A phenylalanine on a β-strand, next to a loop lysine, marks the binding site on the target, a SOS1/NGEF-like PH domain-containing protein from Rhabditomorpha. The binder is a nanobody. All structures and outcomes here come from computational prediction and assessment of the interface, not from measurement.

Target sequence: MDSFEVAEGDEPSKERYVFLFKNKLMITDKNDRTTPATYTHCATIRLDKYTVTTHALHEDTIILKPKELGLPQFSLKPKDSGTAEYVRKAWLKDIAEEQEAYGKRAF

Starting nanobody: QVQLQESGGGLVQPGGSLRLSCAASGRIGNILMMSWFRQAPGKEREFVATAALSGNLTFYADSVQGRFTVSRDNAKNTVYLQMNSLKPEDTAVYYCAIDVEVGSSGVIEYWGQGTQVTVSS

Predicted starting complex, target first:
């Protein structure tokens, strides 16, 4: 789990907490006024329905392009500019591994 | 292989409470996530709540945050949804869904048949 500036479709970007699960990303707002902390769901990204790339001009930004009409595009920019490249690389690697694993199971 | 049985739906007055249950049975592997969705007439199905991991990590739709509580009993492979302060807008068919690990890295998603919740005076 890490925090990102997340843009969904044409909406302005917002700070979100992003969770990677098998074949899913969960985009959330953290509700830290509760004990234990809870997370408000904003979106679920099914990784089998998305292509993952980097932005051509902003290399710290992960782009999730939908494979199907009617699904929104997402952009994920690491919140901390000092560690952005490291965070981006780690998340790209982890997402790619989940997509490959899911694709093999689909056969 | 895996069957989901929802229960606890019904008719309730605004401000009332209901507790939904969903028990998973059959040849169940490791259950990664147990979730609730709902669908009102003429609307698309929407996310309600999820209990991930052993139940220590929970996620809620904004519309139910603070009113609904999701929990799971891993010994019984059962997820619960405690619905308090119910509103007419909560009227829907509530569906249980689970993500089950298959092999070392695979996932299969199973869905229940749904249970009707009606909030009406």
């Amino acid at each position: 789990m890490d925090s990102f500036e997340v843009a969904e479709g044409d909406e302005p970007s917002k700070e979100r907490y992003v969770f990677l699960f098998k074949n899913k990303l969960m985009i959330t707002d953290k509700n830290d006024r509760t004990t234990p902390a809870t997370y408000t769901h904003c979106a679920t990204i099914r990784l089998d329905k998305y292509t993952v790339t980097t932005h051509a001009l902003h290399e710290d930004t992960i782009i999730l392009k939908p494979k199907e009409l009617g699904l929104p595009q997402f952009s994920l920019k690491p919140k901390d500019s000092g560690t952005a490249e490291y965070v981006r690389k780690a998340w790209l690697k982890d997402i790619a591994e989940e997509q490959e694993a899911y694709g093999k199971r689909a056969f | 292989q895996v069957q989901l049985q929802e229960s606890g739906g019904g008719l309730v007055q605004p401000g009332g409470s209901l507790r939904l249950s969903c028990a998973a049975s059959g040849r169940i592997g490791n259950i990664l996530m147990m979730s609730w969705f709902r669908q009102a007439p003429g609307k698309e199905r929407e996310f309600v709540a999820t209990a991930a991991l052993s139940g220590n990590l929970t996620f809620y739709a904004d519309s139910v945050q603070g009113r609904f509580t999701v929990s799971r009993d891993n010994a019984k492979n059962t997820v619960y949804l405690q619905m308090n302060s119910l509103k007419p807008e909560d009227t829907a068919v509530y569906y249980c869904a689970i993500d089950v690990e298959v092999g070392s890295s695979g996932v299969i998603e199973y869905w229940g048949q749904g249970t009707q919740v009606t909030v009406s005076s």

Numbering is sequential along each chain, not by an antibody scheme. Initially, CDR1, CDR2 and framework residue F47 cover the target's hydrophobic F19, F21 and M26, while acidic CDR3 residues pair with its K22, K24 and R46. Each variant is built on and compared with the working design, the best so far, and mutations carry forward only where stated.

## G106→R/E109→L

Binder G106 grazes target R105, and E109 forms salt bridges with target K24 and R46. The variant is predicted to bind far worse and cannot be placed reliably. Removing an acid and adding a base probably suits this positive surface poorly.

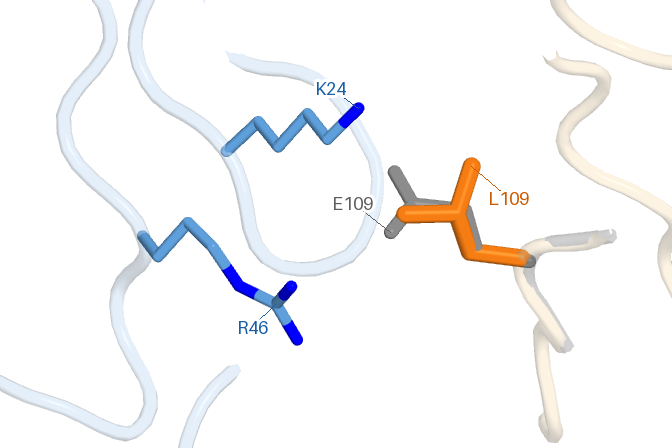
E109→L laid onto the earlier pose near target K24 and R46, with the old side chain gray, the new one orange and target residues blue. Throughout, dashed lines are the polar contacts of just the one model drawn; the text follows the consensus of the predictions, so the two can differ.

## V107→D

In CDR3, V107 rests against target K22. Predicted binding is essentially unchanged. The aspartate only skims target K22, N23 and K24, and binder E109 loses both salt bridges. A new backbone hydrogen bond from binder T58 to target Y39 may compensate.

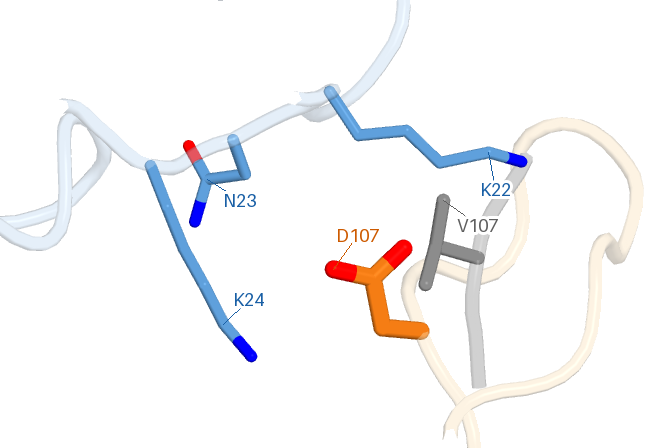
V107→D beside target K22, N23 and K24.

## N30→S/L57→A

N30 in CDR1 has no stable contact, while L57 in CDR2 lies against target F19 and F21. The modelled interaction gets weaker. S30 is likewise unengaged and A57 scarcely reaches F19, so lost hydrophobic coverage is the likely cause.

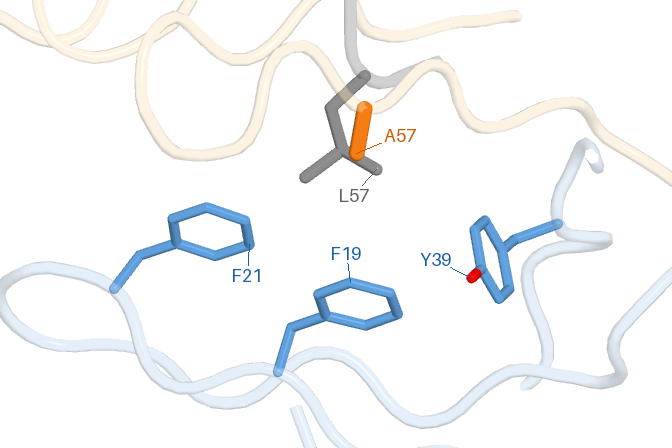
L57→A with target F19, F21 and Y39.

## E101→H/G106→Y

Binder E101 forms a salt bridge with target K22, and G106 lightly touches target R105. This variant is a poorer predicted binder, with no dependable pose. The lost charge or the bulk replacing a flexible glycine could be responsible.

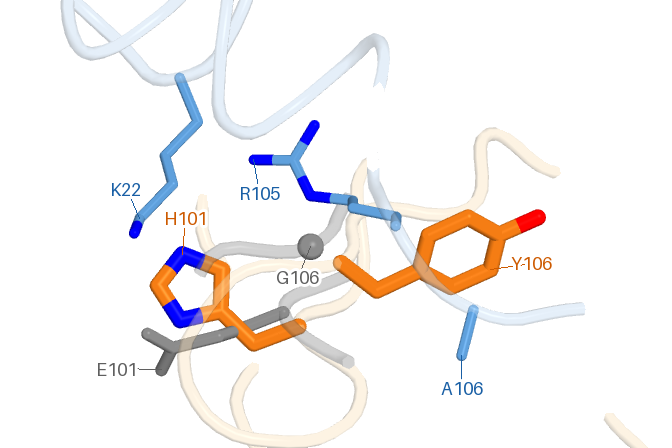
E101→H/G106→Y near target K22, R105 and A106.

## L53→W/E109→R

L53 in CDR2 has no consistent partner, whereas binder E109 pairs with target K24 and R46. The mutations are predicted to diminish binding greatly, and no reliable pose emerges. Repulsion between the new arginine and those bases is plausible, though the tryptophan may contribute.

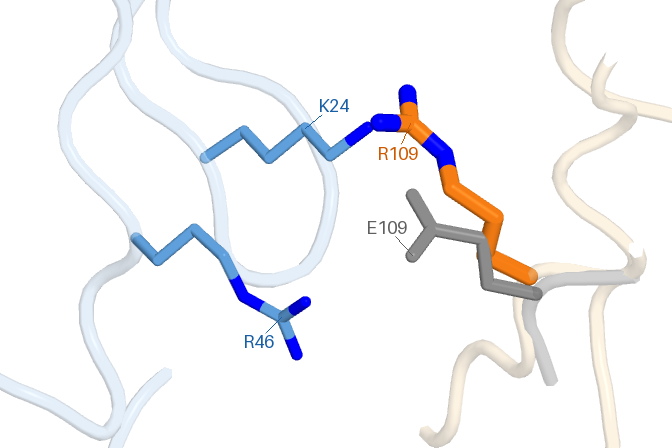
E109→R laid onto the earlier pose beside target K24 and R46.

## M33→L

In CDR1, M33 sits against target F21. The mutation is predicted to boost binding and enters the working design. L33 keeps that contact, while binder T50 and V102 gain contacts with target M26 and R105, respectively. The branched, less flexible leucine may seat better on the ring.

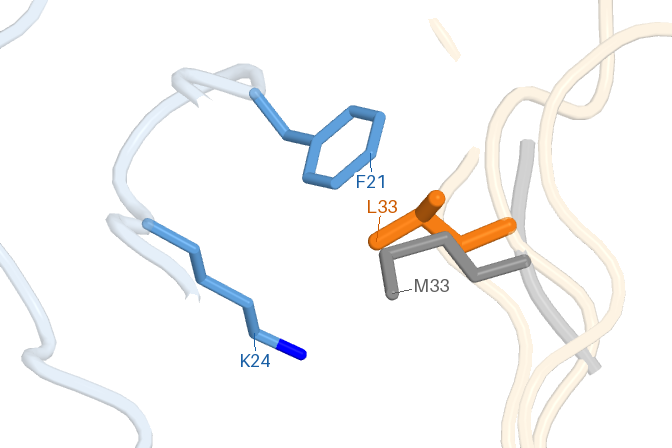
M33→L with target F21 and K24.

## E109→Q

Binder E109 bridges target K24 and R46. With glutamine, the modelled interaction gets much weaker. Q109 only brushes K24, and the recently gained T50 and V102 contacts disappear. Since glutamine is similar in size but neutral, this single mutation points to charge as the important property.

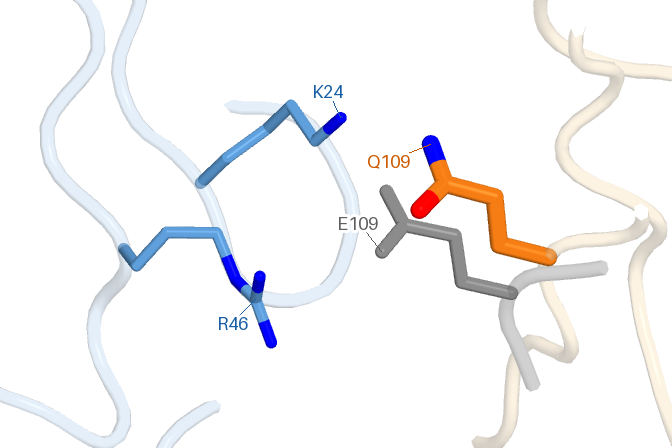
E109→Q facing target K24 and R46.

## D99→S/S104→K

In CDR3, D99 forms a salt bridge with target K24, and S104 grazes target K22. The variant is expected to be a far weaker binder. Its placement is uncertain, but both mutations make the loop more positive near target lysines, a likely penalty.

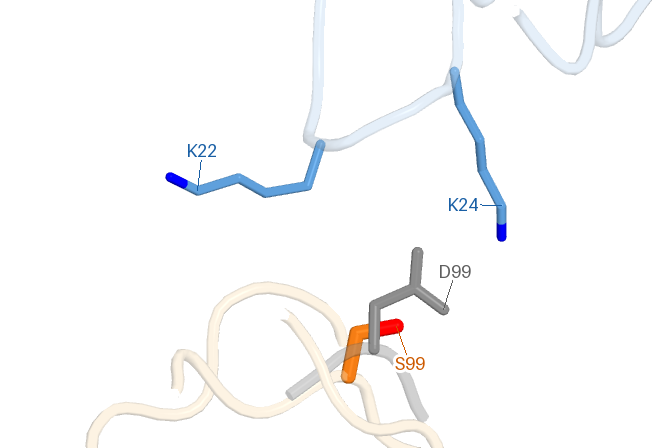
D99→S near target K22 and K24.

## T50→F/F59→M

In CDR2, T50 contacts target M26, and F59 nestles among target F19, F21, M26, T28 and Y39. The pair is predicted to diminish binding. F50 adds contact with F21, but M59 misses Y39, and binder Q65 loses its hydrogen bond to target T38. Relocating the aromatic bulk may disturb the fit.

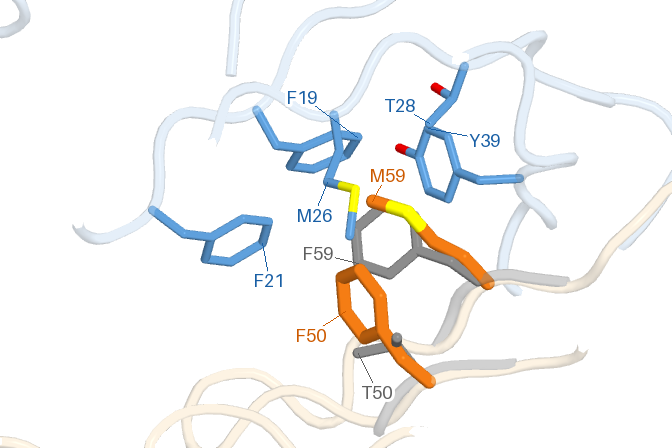
T50→F/F59→M among target F19, F21, M26, T28 and Y39.

## F59→L/I108→V

Binder F59 spans that same patch, and I108 in CDR3 leans on target R105. Predicted binding stays about level. L59 retains target M26, T28 and Y39 but leaves both phenylalanines, and V108 has no lasting contact. The contacts do not explain why these losses cost so little.

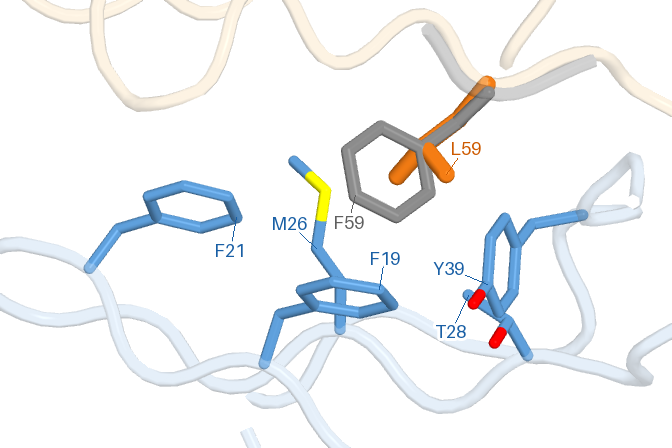
F59→L among target F19, F21, M26, T28 and Y39.

## N30→S/L32→D

In CDR1, N30 is unengaged and L32 lies against target K22. The variant is a better predicted binder and becomes the working design. S30 remains free, while D32 keeps the K22 contact and adds a hydrogen bond to its backbone. That bond is a plausible reason, although neither mutation is tested alone.

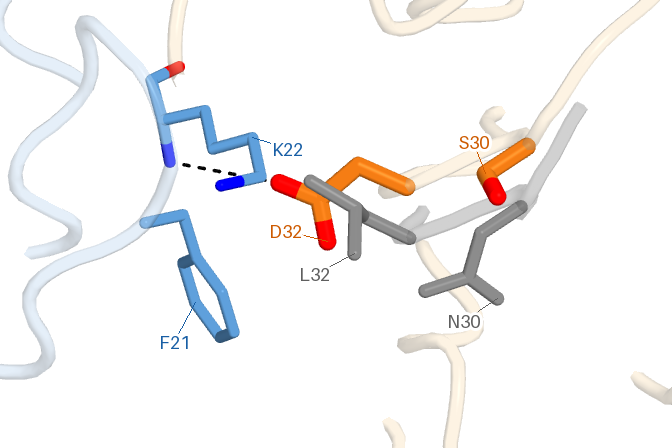
N30→S/L32→D near target F21 and K22.

## V100→A/S105→G

In CDR3, V100 lacks a stable partner, and S105 skims target K22, E97, E98 and A101. The modelled interaction gets stronger, and both mutations are kept. A100 is unengaged and G105 just reaches target R105, so the contacts offer no explanation. Smaller residues may let the loop settle more easily.

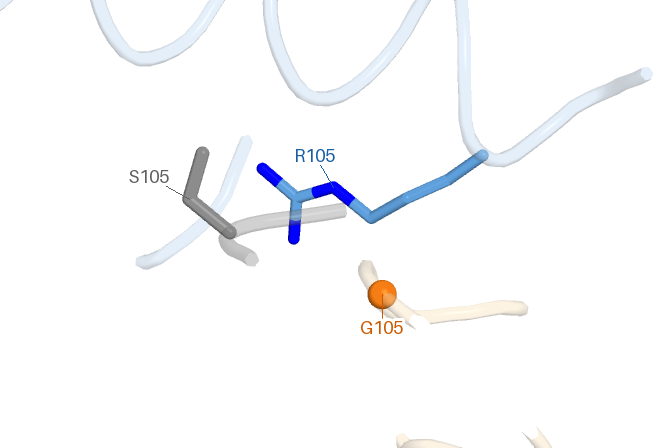
S105→G near target R105, with the old binder laid onto the new pose.

## D32→E/E109→D

Binder D32 hydrogen-bonds to the backbone of target K22, and E109 pairs with target K24 and R46. The variant is predicted to bind worse. Both replacements preserve these interactions, and E32 also reaches target F21, though binder T50 leaves target M26. Side-chain length may matter at either position.

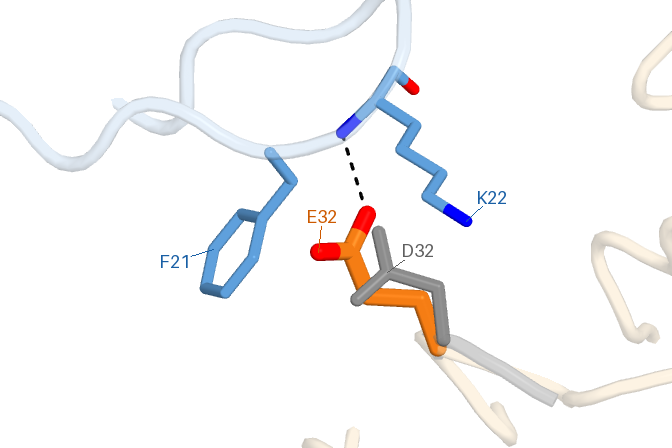
D32→E beside target F21 and K22.

## D32→G/L33→P

Binder D32 and L33 engage target K22 and F21, respectively. The result is a much poorer predicted binder without a trustworthy pose. Glycine removes a hydrogen-bonding side chain, and proline may distort CDR1.

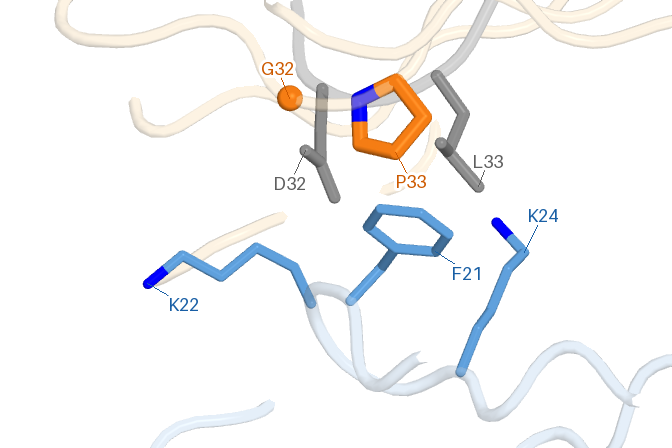
D32→G/L33→P near target F21, K22 and K24.

## L33→E/F59→E

Binder L33 and F59 both contact target F21, with F59 also covering the surrounding patch. Predicted binding falls sharply, and the nanobody cannot be placed with confidence. Burying carboxylates against hydrophobic side chains is probably costly.

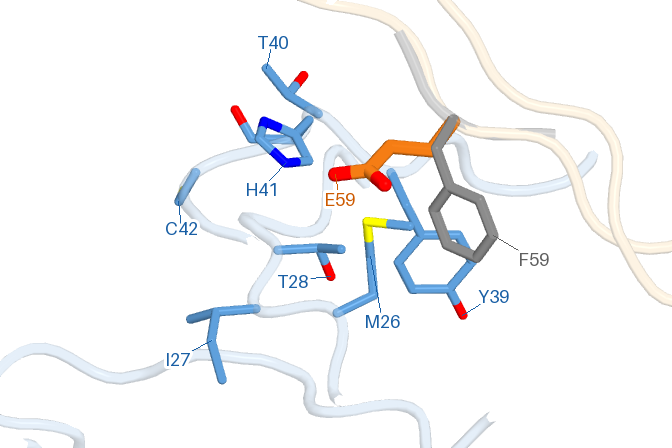
F59→E laid onto the earlier pose near target M26, T28, Y39 and H41.

## D99→N/G106→W

Binder D99 pairs with target K24, while G106 brushes target R105. The variant is expected to be a weaker binder. N99 trades the salt bridge for a hydrogen bond to the target's K22 backbone. W106 contacts target G103, K104, R105 and F107 and bonds to the K104 backbone. These additions apparently cannot offset the lost charge or loop flexibility.

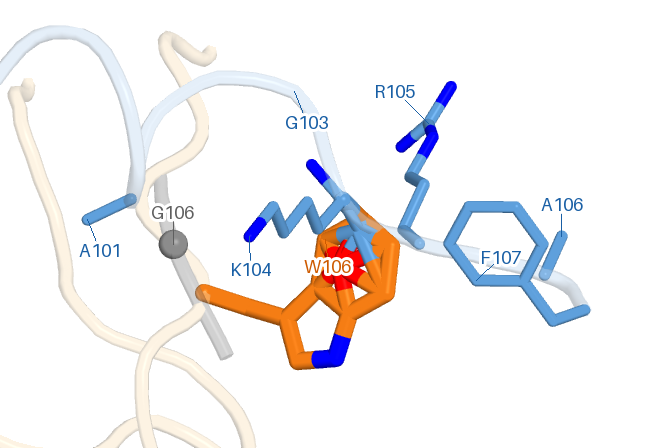
G106→W with target G103, K104, R105 and F107.

## T50→A/I108→Q

Binder T50 touches target M26, and I108 now has no stable contact. The variant is predicted to bind better and becomes the working design. A50 is unengaged, and Q108 only grazes target G103 and R105. Binder D32, F47 and N56 gain contacts with target F21, M26 and P36, respectively, while the salt bridges from E101 to target K22 and E109 to target K24 lapse. The benefit may come from an indirect reseating of the interface.

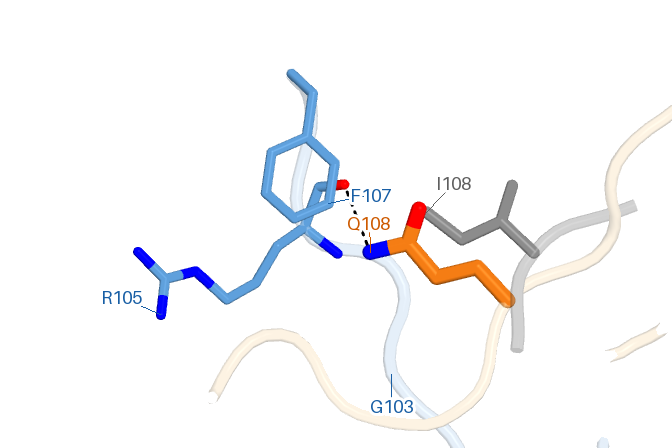
I108→Q near target G103, R105 and F107.

## S30→Y/G105→Q

Binder S30 and G105 lightly touch target K22 and G103, respectively. The modelled interaction gets weaker. Y30 rests on K22 and Q105 on target R105, but binder D99 loses a salt bridge to target R46, and V107 a backbone bond to target A101. The added bulk may displace CDR3.

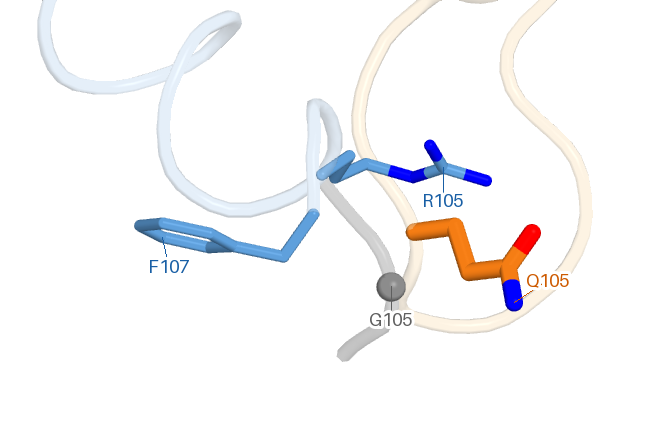
G105→Q beside target R105 and F107.

## D32→P/S104→K

Binder D32 contacts target F21 and K22 and bonds to the latter's backbone, while S104 is unengaged. This variant is predicted to bind far worse. P32 hardly reaches F21, and the new lysine finds no partner. Binder D99 again loses target R46, and V107 loses target A101. The missing CDR1 hydrogen bond, proline's rigidity and the added positive charge could each contribute.

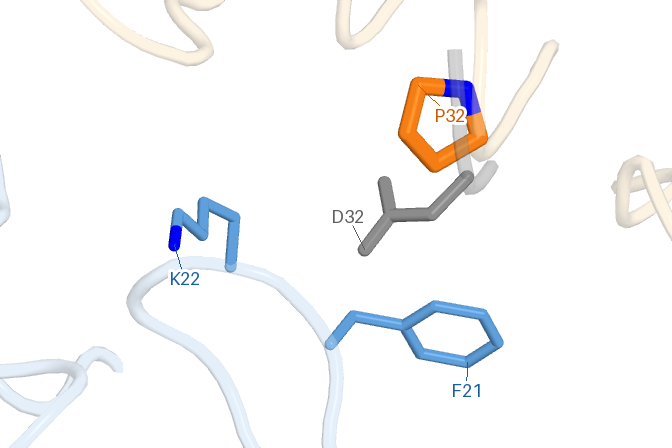
D32→P beside target F21 and K22.

## The final design and what the target favors

The best design is the T50→A/I108→Q variant, which in full carries N30→S/L32→D/M33→L/T50→A/V100→A/S105→G/I108→Q. It is predicted to bind far better than the starting nanobody, with a confidently modelled interface.

Final nanobody: QVQLQESGGGLVQPGGSLRLSCAASGRIGSIDLMSWFRQAPGKEREFVAAAALSGNLTFYADSVQGRFTVSRDNAKNTVYLQMNSLKPEDTAVYYCAIDAEVGSGGVQEYWGQGTQVTVSS

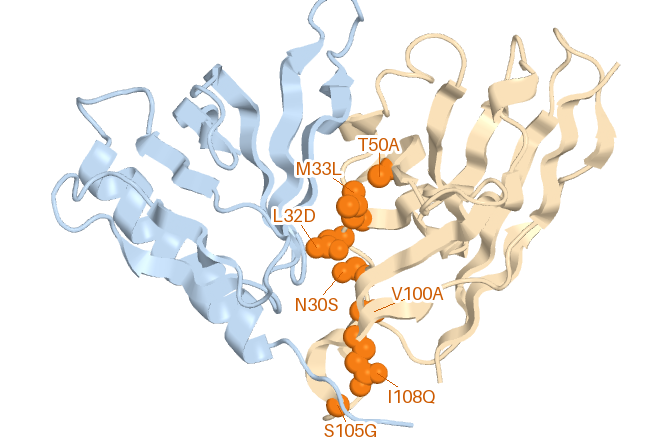
The final complex, with the target pale blue, the binder pale orange and side chains that differ from the start as orange spheres.

The predictions favor hydrophobic coverage of target F19, F21, M26 and Y39, supplied by binder L33, F47, A52, L57 and F59. Leucine at 33 is the only improvement isolated by a single mutation, and position 59 appears to tolerate leucine. Alongside this patch, binder T58 and Y60 pair with the backbone of target Y39 and H41, and Q65 hydrogen-bonds to target T38 and T40.

On the basic side of the site, the predictions favor binder D32 against the target's K22 backbone, with D99 and E109 facing target K24 and R46. Glutamate at 109 has the clearest support, even though its individual salt bridges can lapse without a predicted penalty. Binder V107 adds backbone bonds to target A101 and G103, and the favored designs have small residues at binder positions 30, 50, 100, 105 and 106.

Mostly on the evidence of paired mutations, the predictions argue against charges on the hydrophobic patch, a more positive CDR3, proline at binder positions 32 or 33, and bulky replacements for the CDR3 glycines, even when these add contacts.